# Side-chain substitutions in a minibinder against a GntR family transcriptional regulator

The site on this GntR family transcriptional regulator poses a problem of mixed chemistry. Nonpolar helical surface lies beside loops and charged side chains, so a binder must cover hydrophobic groups while accommodating polar ones. The starting design is a 65-residue minibinder with three helices. All structures and binding outcomes here are computed predictions, untested by experiment.

Target: MTDPAAARPRAEGGAPDEGRNLTASIVNDLGLAIVTQSYRADQPFPTEAELCQRYDASRPVLREAVKMLTAKGLLLARKRAGTVVQPEGSWNLLDPDVLRWMLQRDFSIDLLIDFTEIRMSIEPRAATLAAHSATGPQRRAISEAIQRMFAADQGEGDALDADIAFHVAVLEASNNRFMRQFTGLVETTLRFSIRRTNEYKGVPRASARDHKRVADAILAGEPAVAGARMSDLIRGALELLLVAGKHPLRP

Starting binder: MSKELYEFIILVALHYSPGAKYIVKYLFKLDDKGKSDEEILNTFIKMLKLGIPNKEEVDEFAKKQ

Computed backbone of the complex, before any changes:
């Protein structure tokens, strides 16, 4: 059994900036350890004193880290029973840190399917709203993302970055305050994809034309067409994931 | 195929085009036949460069292999 606290960051009590940096390091280290099951809900969680010793951290620094993890749904403080790890159903997957830690676990087709089903529920409507209400700057952002996608098809720039930019631009152009909150999920998930595909740089994509069909409907002010074309695009992604999920991997 | 190649193929294809599922299905058939990771990756890159958009063009590509 591997000691999850080995090689933990050290704390220096003192300047507030040093405490905040150490707190963030502890949050990232403990958060990842919880999500990757080094600390499980069916096991005792270390005491505050044990964690302070393990991280060489002051009590205020450690308490702040625990509060942040509690707010993310990973921990629960109990008056007499101490701090416990919460089951996975309690974790806030909309928190970018939690999502990032989840994506650092084993690759999960089911997680990507769940994410794509949310996209299917939200992004077609965002495209509809964008066609109705996008501002001039927002229309330019959509156009620029498409131009970047065509450039990437010709070997200039990163096709995945351009794809992110397009979908984020459409969500922002919906002018719906709740839809804009989903840009973080899109950025976090696709940034993970970029990291995973970086070792094969220069991979061409031929996706710009299909995305342009959506953009053209938005820029022409055709809400129903924009929504339908975005739905078609995301349905393609969902169907691909369903195919992938049925393919067995050999050890 | 290796888990790393599988993940790469899915993540790249996810943002390709609606026809990407047919490319992926073909690569999975190559995997079932025991083709190496190098052969599968090279085939994937070639199909992306050709801009293969649908099942019919995947089938035409497969006939020529």
């Amino acid at each position: 059994m591997t000691d999850p606290a080995a090689a933990r960051p050290r704390a220096e009590g003192g300047a507030p900036d040093e405490g905040r940096n150490l707190t963030a390091s502890i949050v990232n280290d403990l958060g990842l350890a919880i999500v990757t099951q080094s600390y499980r809900a069916d096991q005792p969680f270390p005491t505050e004193a044990e964690l302070c010793q393990r991280y060489d951290a002051s009590r205020p620094v450690l308490r702040e880290a625990v509060k942040m993890l509690t707010a993310k749904g990973l921990l629960l403080a109990r008056k007499r029973a101490g701090t416990v790890v919460q089951p996975e159903g309690s974790w806030n997957l909309l928190d970018p840190d939690v999502l990032r830690w989840m994506l650092q676990r084993d690759f999960s087709i089911d997680l990507l399917i769940d994410f794509t089903e949310i996209r299917m529920s939200i992004e077609p409507r965002a495209a509809t709203l964008a066609a109705h209400s996008a501002t001039g700057p927002q229309r330019r952002a959509i156009s620029e993302a498409i131009q970047r996608m065509f450039a990437a098809d010709q070997g200039e720039g990163d096709a995945l970055d351009a794809d992110i930019a397009f979908h984020v631009a459409v969500l922002e152009a919906s002018n719906n305050r709740f839809m804009r909150q989903f840009t973080g999920l899109v950025e976090t998930t696709l940034r993970f994809s970029i990291r995973r595909t970086n070792e094969y740089k220069g991979v061409p994509r031929a996706s710009a034309r299909d995305h342009k069909r959506v953009a053209d409907a938005i820029l022409a002010g055709e809400p129903a067409v924009a929504g339908a074309r975005m739905s078609d695009l995301i349905r393609g992604a969902l169907e691909l994931l369903l195919v992938a999920g049925k393919h067995p991997l050999r050890p | 195929m290796s888990k790393e190649l599988y993940e790469f193929i899915i993540l790249v294809a996810l943002h390709y085009s609606p026809g990407a599922k047919y490319i992926v299905k073909y690569l999975f058939k190559l995997d079932d036949k025991g083709k190496s990771d190098e052969e599968i990756l090279n085939t994937f890159i070639k199909m992306l460069k050709l801009g293969i958009p649908n099942k019919e063009e995947v089938d035409e590509f497969a006939k020529k292999q």

Each variant is built from and compared with the reference, the best design up to that point. Substitutions are always in the binder, and residues numbered above 65 always belong to the target.

## 1. L11N/Y16H

Binder Leu11, in helix 1, lies against target Phe107, Phe192, Ser193 and Arg196. Tyr16, in the following loop, touches Arg205 and Ala206 and forms a backbone hydrogen bond with Ser207. In the L11N/Y16H variant, predicted recognition of the target is better, and it becomes the reference.

Asn11 hydrogen-bonds to the Ser193 backbone, while His16 only grazes the target. Binder His15 exchanges contact with Leu160 for Ile194. The new hydrogen bond may offset the lost packing, but either substitution could account for the gain.

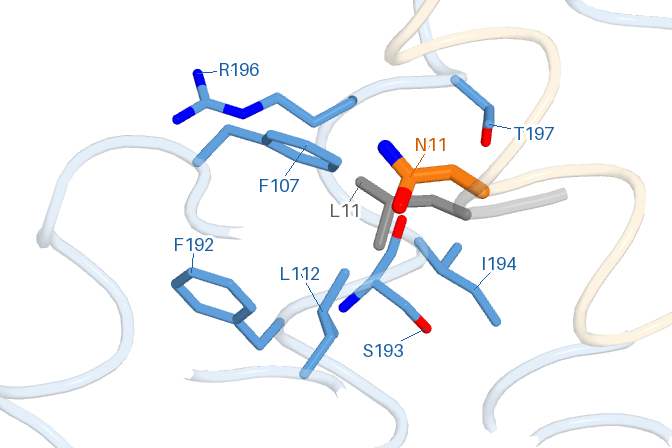
L11N near target Phe107, Ser193 and Arg196, with the old side chain gray, the new one orange and target residues blue. Dashes in these pictures mark polar contacts in a single prediction; the text follows the consensus of the predictions, so the two can differ.

## 2. F8I/V24Q

Binder Phe8 rests against target Thr197, Tyr200 and Val203, and Val24, in helix 2, meets Leu240. Against the target, F8I/V24Q is a large predicted regression from the reference.

No reliable binding arrangement emerges. Replacing a broad ring with a shorter branched chain and putting an amide beside leucine could each weaken nonpolar packing.

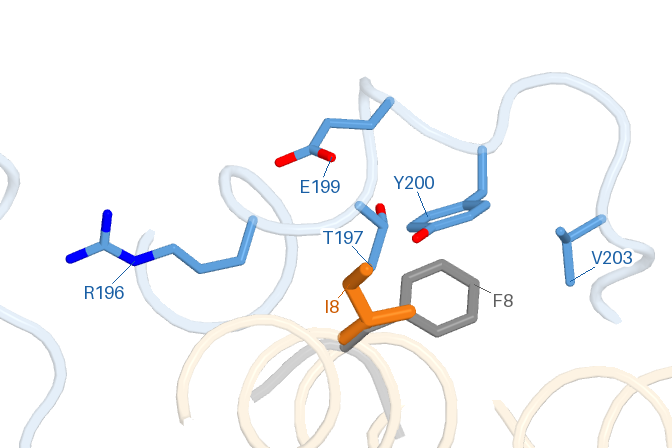
F8I, laid onto the reference pose, with target Thr197, Tyr200 and Val203.

## 3. N11I/L41F

Binder Asn11 bonds to the target backbone at Ser193, and Leu41, in helix 3, touches Tyr200. With N11I/L41F, the modelled hold on the target is about the same, and the reference stays.

Ile11 gives up the hydrogen bond but contacts Phe107, Ser193, Arg196 and Thr197. Phe41 has no persistent partner. Packing can apparently stand in for hydrogen bonding at position 11, although the two substitutions might mask each other.

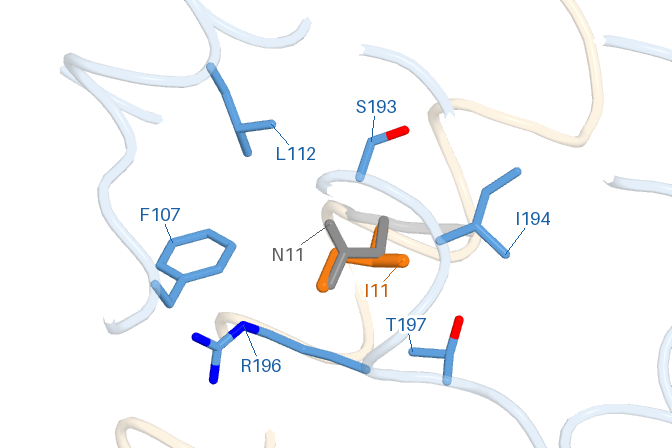
N11I beside target Phe107, Ser193, Arg196 and Thr197.

## 4. H15M/A20L

Binder His15 hydrogen-bonds to target Asp163 and Ser193 and lies against Leu190 and Ile194. Ala20 just reaches Leu240. Predicted binding falls sharply with H15M/A20L, which is discarded.

Met15 touches Ala159 and Ile194 but makes neither hydrogen bond, and Leu20 remains at the margin. The likelier cause is loss of the imidazole, whose nitrogens can serve polar partners as a thioether cannot.

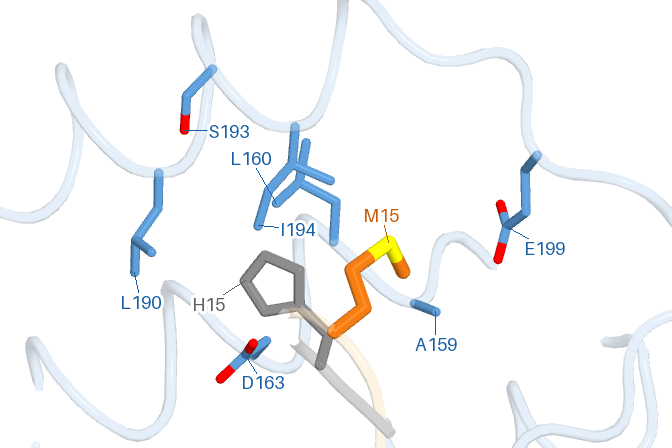
H15M with target Ala159, Asp163, Ser193 and Ile194.

## 5. Y6N/P18Y

Binder Tyr6 contacts target Phe107, Ala244 and Leu249 and hydrogen-bonds to the Ala244 backbone. Pro18, in the loop, sits against Asp210. Recognition by the Y6N/P18Y variant is predicted to be much poorer, and it is set aside.

Its placement on the target is uncertain. Asparagine probably lacks the reach and surface of Tyr6, though a bulky ring at position 18 may also interfere.

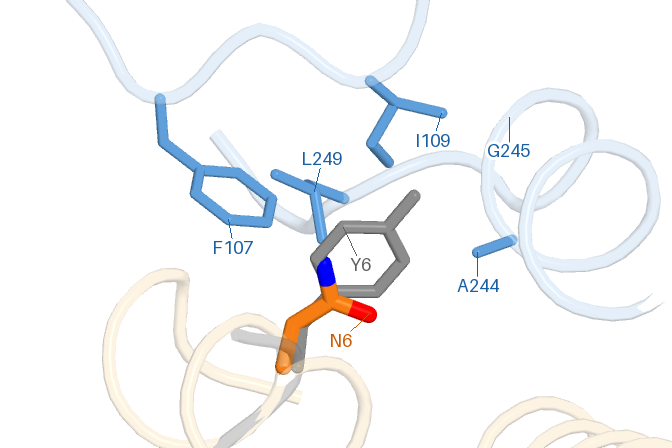
Y6N with target Phe107, Ala244 and Leu249.

## 6. K3R/P53S

Binder Lys3 brushes target Leu249, while the loop residue Pro53 makes no lasting contact. K3R/P53S is a predicted improvement and becomes the reference.

Arg3 settles against Leu249, and binder His16 gains contact with Arg205. Ser53 stays clear of the target. These modest changes do not clearly explain the gain, and an indirect effect of replacing proline is possible.

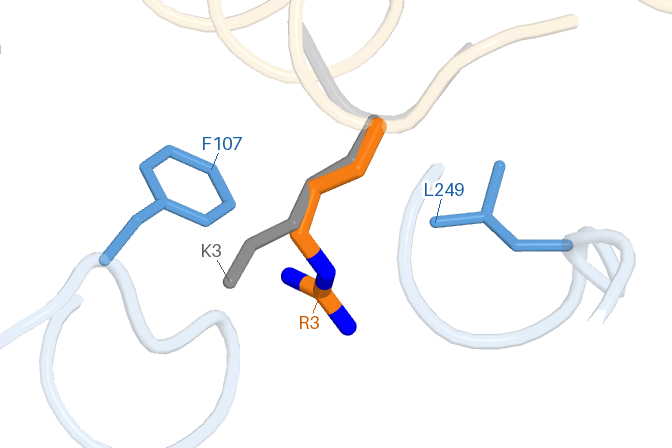
K3R near target Phe107 and Leu249.

## 7. E7N/A13P

Binder Glu7 touches target Phe107 and forms a salt bridge with Arg196. Ala13 faces Leu240. E7N/A13P gives a much looser modelled hold and is not kept.

Asn7 and Pro13 retain the packing contacts, but the salt bridge disappears, and binder His15 loses Leu190 and its bond to Ser193. Proline lacks a backbone NH and may distort helix 1 just ahead of His15. The lost charge could contribute too.

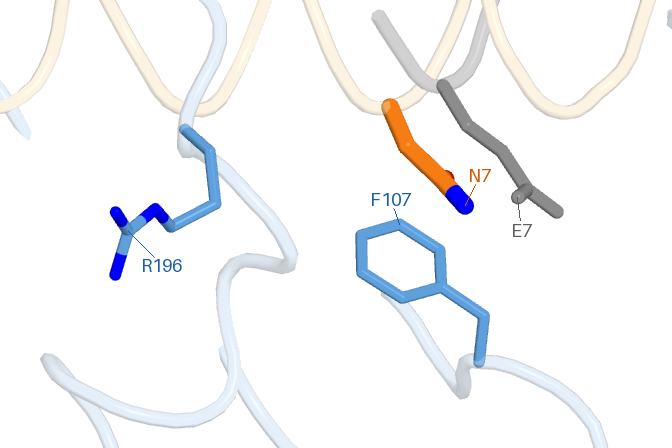
E7N with target Phe107 and Arg196.

## 8. F8I/F28I

Binder Phe8 covers target Tyr200 and Val203, while Phe28 covers Val243, Ala244 and His247. Expected binding drops steeply with F8I/F28I, leaving the reference unchanged.

The complex cannot be modelled with confidence. Both variants containing Ile8 behave this way, suggesting that the ring matters, although each includes another substitution that could be responsible.

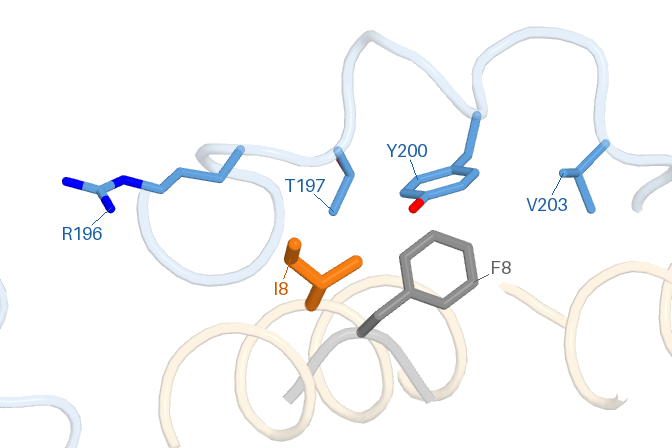
F8I with target Thr197, Tyr200 and Val203.

## 9. Y6K/N11L/H16Y

Binder Tyr6 spans target Phe107, Ile109, Ala244, His247 and Leu249. Asn11 touches Phe107 and bonds to the Ser193 backbone, and His16 meets Arg205 and Ala206. Predicted recognition is far poorer in Y6K/N11L/H16Y, and the variant is dropped.

Lys6 hydrogen-bonds to the Ala244 and His247 backbones but leaves Phe107 and Ile109, and binder Ile10 loses Leu240. Leu11 and Tyr16 largely recover their original contacts. Backbone bonds may be a poor exchange for aromatic packing, but undoing the first variant's substitutions could also explain some of the loss.

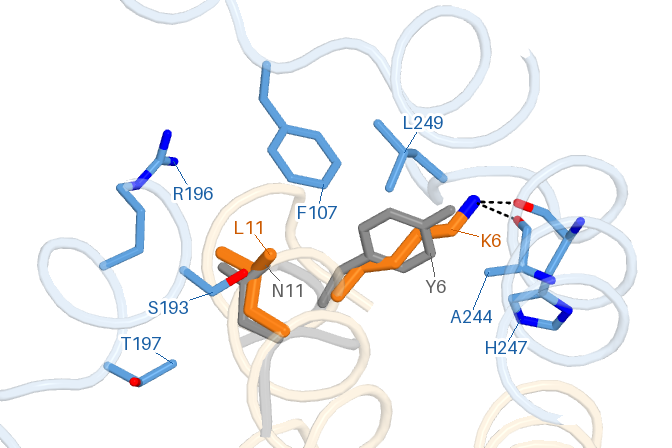
Y6K and N11L with target Phe107, Ser193, Ala244 and His247.

## 10. M1Y/A13V/K25E

Binder Met1 skims target His247 and Leu249, Ala13 meets Leu240, and Lys25 lies along Val243. M1Y/A13V/K25E is a severe computed regression and goes no further.

No dependable pose is obtained, so the cause is unresolved. Branched valine may fit poorly at helical position 13, and Glu25 would bring negative charge toward the target helix bearing Glu239.

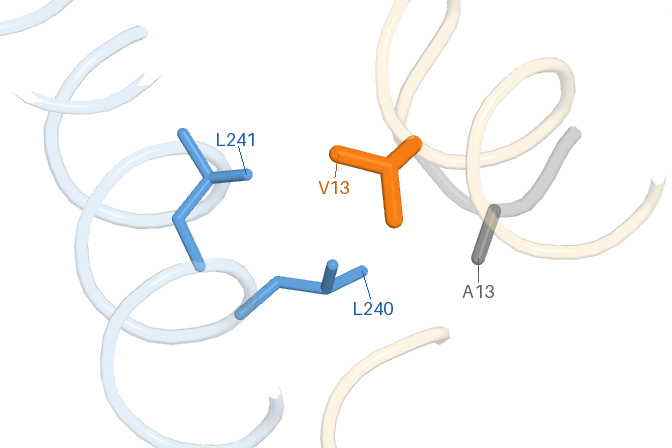
A13V, laid onto the reference pose, beside target Leu240 and Leu241.

## 11. R3K/N11S/P18V

Binder Arg3 contacts target Leu249, Asn11 engages Phe107 and Ser193, and Pro18 touches Asp210. The predicted hold is tighter with R3K/N11S/P18V, making it the new reference.

Ser11 hydrogen-bonds to the backbones of Ser193 and Arg195 and touches Ile194. Val18 reaches Leu233 and forms a backbone hydrogen bond with Asp210, plausibly through the NH that proline lacked. Either change could help. Lys3 again only brushes Leu249, so Arg3 appears dispensable, as does the contact between binder Tyr6 and Phe107, which is lost.

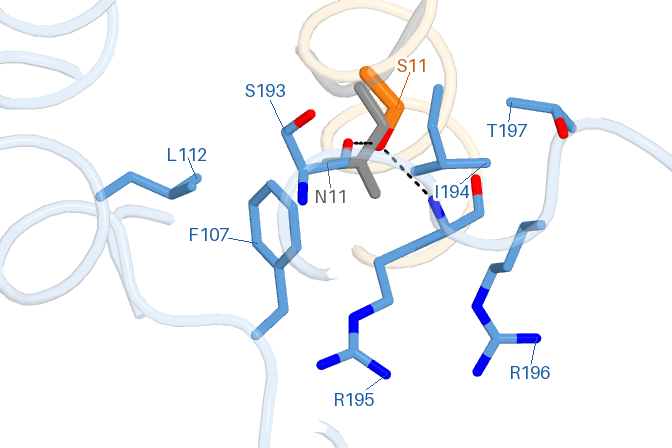
N11S with target Ser193, Ile194 and Arg195.

## 12. Y6H/E7D/L48Y

Binder Tyr6 bonds to the target Ala244 backbone and lies along His247 and Leu249 through Pro251. Glu7 touches Phe107, and Leu48 touches Pro204. Modelled binding declines greatly with Y6H/E7D/L48Y, so the reference stands.

His6 keeps the backbone bond and touches Ile109 and Leu249, while Asp7 and Tyr48 retain their partners. However, binder Ser11 and His15 both lose their bonds to Ser193. The shorter side chains may seat helix 1 differently, disturbing its polar contacts.

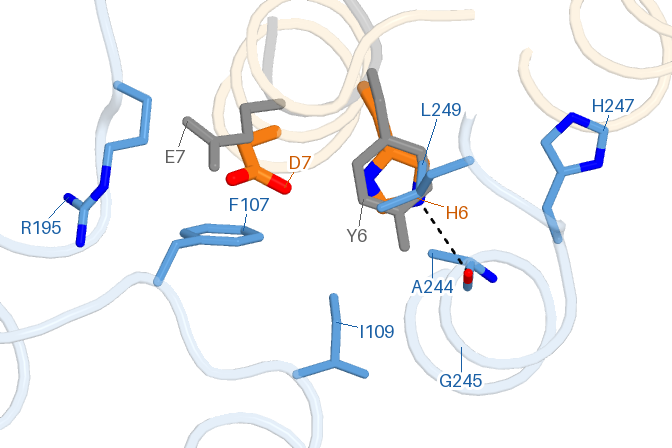
Y6H and E7D with target Phe107, Ile109, Ala244 and Leu249.

## 13. A13L/H16Y

Binder Ala13 makes marginal contact with target Leu240, as does His16 with Ala206, Ser207 and Asp210. In A13L/H16Y, predicted recognition is poorer, and neither substitution is kept.

Leu13 and Tyr16 press more closely against Leu240 and Ala206, respectively, but binder Lys21 loses Leu240 and Glu4 loses Arg196. Added bulk may displace neighbors instead of filling empty space.

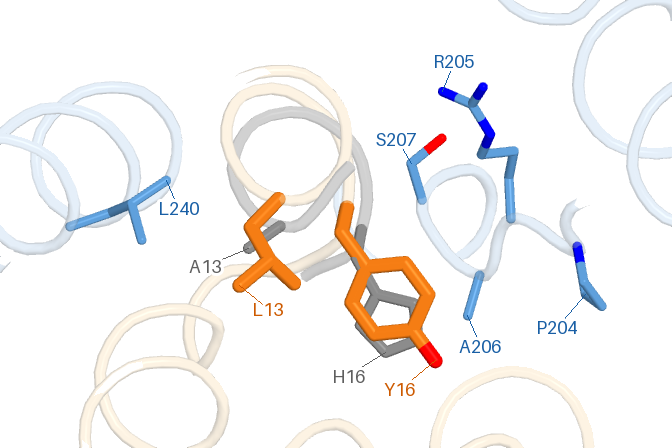
H16Y and A13L with target Arg205, Ala206 and Leu240.

## 14. E4F/L41N

Binder Glu4 lies against target Arg196, close to the like charge of Glu199, and Leu41 meets Tyr200. E4F/L41N is predicted to regress heavily from the reference and is discarded.

The model offers no trustworthy pose. Any relief of repulsion may be outweighed by losing an acid near arginine, or by placing polar Asn41 where leucine could support both the interface and the binder's fold.

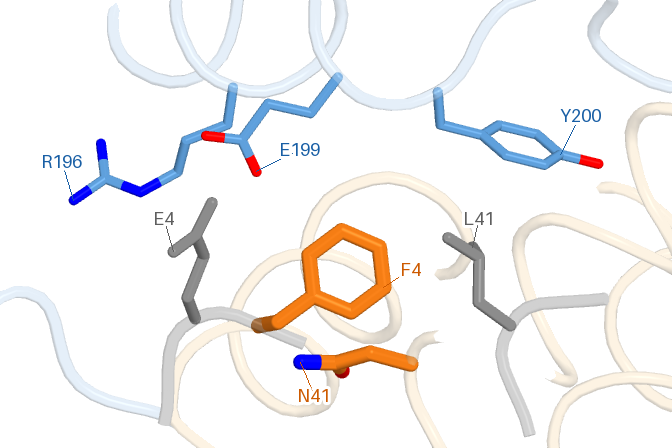
E4F and L41N with target Arg196, Glu199 and Tyr200.

## 15. V12T/L14K/S17Q

Binder Val12 touches target Thr197 and Val203, Leu14 nestles among Ala237, Leu240 and Leu241, and Ser17 grazes Asp210. The computed hold with V12T/L14K/S17Q is far looser, and the reference is retained.

The binder adopts a different pose, with Lys14 forming a salt bridge to target Asp42 near target Arg40. Thr12 and Gln17 find no stable partners. The cost of burying lysine in the nonpolar site of Leu14 is a plausible cause.

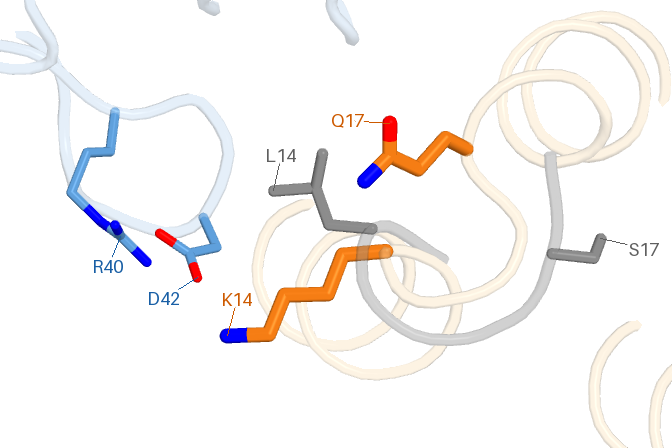
L14K and S17Q near target Arg40 and Asp42, with the earlier binder laid onto the variant's pose.

## 16. S17R/V18I/K25M

Binder Ser17 scarcely reaches target Asp210. Val18 bonds to Asp210 through its backbone and touches Leu233, and Lys25 contacts Val243. Predicted binding rises with S17R/V18I/K25M, which becomes the reference.

Arg17 touches Ala206 and forms a salt bridge with Asp210, despite the nearby positive charge of Arg209. Ile18 keeps the backbone bond and extends to Asp232, while Met25 offers Val243 an uncharged partner. Each change is chemically reasonable, but their contributions cannot be separated.

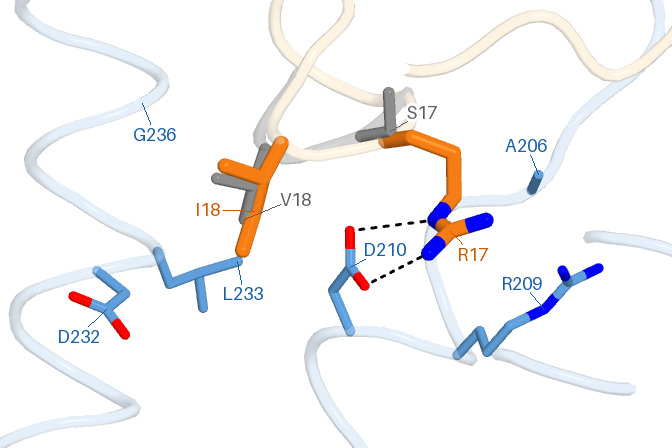
V18I and S17R with target Arg209, Asp210, Asp232 and Leu233.

## 17. I18S/F28L/D31Q

Binder Ile18 engages target Asp210, Asp232 and Leu233, and Phe28 covers Val243, Ala244 and His247. Asp31 hydrogen-bonds to His247 and forms a salt bridge with Arg250. Recognition by I18S/F28L/D31Q is expected to be much poorer, and it is not adopted.

Ser18 and Gln31 hardly reach the target, and Leu28 keeps only His247. Binder Tyr6 also loses packing with Ile109 and Ala244. The decline probably reflects combined losses in the loop and helix 2.

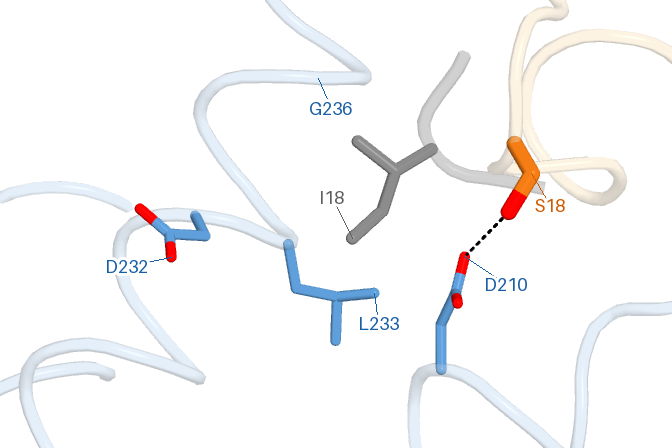
I18S with target Asp210, Asp232 and Leu233.

## 18. M25I/D32N

Binder Met25 rests against target Val243, and Asp32 lightly touches His247. M25I/D32N is predicted to perform about as well as the reference, which remains in place.

Ile25 and Asn32 reproduce those contacts. Val243 seems to accept either nonpolar partner, and the peripheral charge at position 32 appears to matter little.

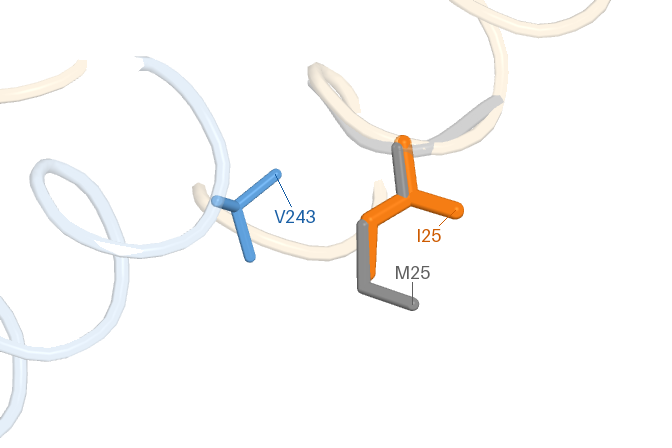
M25I beside target Val243.

## The resulting design

The best design is variant 16, which differs from the start by L11S/Y16H/S17R/P18I/K25M/P53S. Its interface is modelled with confidence, and its predicted binding is far better than that of the starting design.

Final binder: MSKELYEFIISVALHHRIGAKYIVMYLFKLDDKGKSDEEILNTFIKMLKLGISNKEEVDEFAKKQ

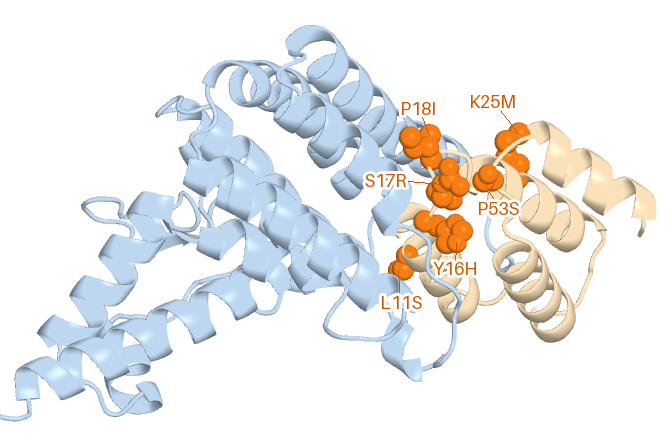
The final complex, with the target pale blue, the binder pale orange and side chains that differ from the start shown as orange spheres.

## What the target wants from a binder

The predictions favor broad nonpolar coverage with well-placed polar contacts, although every inference rests on combined substitutions. Aromatic residues suit binder positions 6, 8 and 28: Tyr6 by target Ala244 and Leu249, Phe8 against Tyr200 and Val203, and Phe28 across Val243, Ala244 and His247. Ile10 and Leu14 cover the patch around target Leu240, where position 13 appears best left as alanine. Methionine or isoleucine serves at position 25.

Among polar contacts, the models favor binder His15 bonding to target Asp163 and Ser193, and a small Ser11 reaching the nearby backbone, though position 11 also seems to tolerate isoleucine. In the loop, they favor His16, Arg17 paired with target Asp210, and valine or isoleucine at position 18, combining a backbone hydrogen bond with packing against Leu233. Binder Asp31 complements target His247 and Arg250.

The predictions argue against replacing those aromatic residues, removing the hydrogen bonds of His15, placing a charge at position 14, or introducing proline or extra bulk at position 13.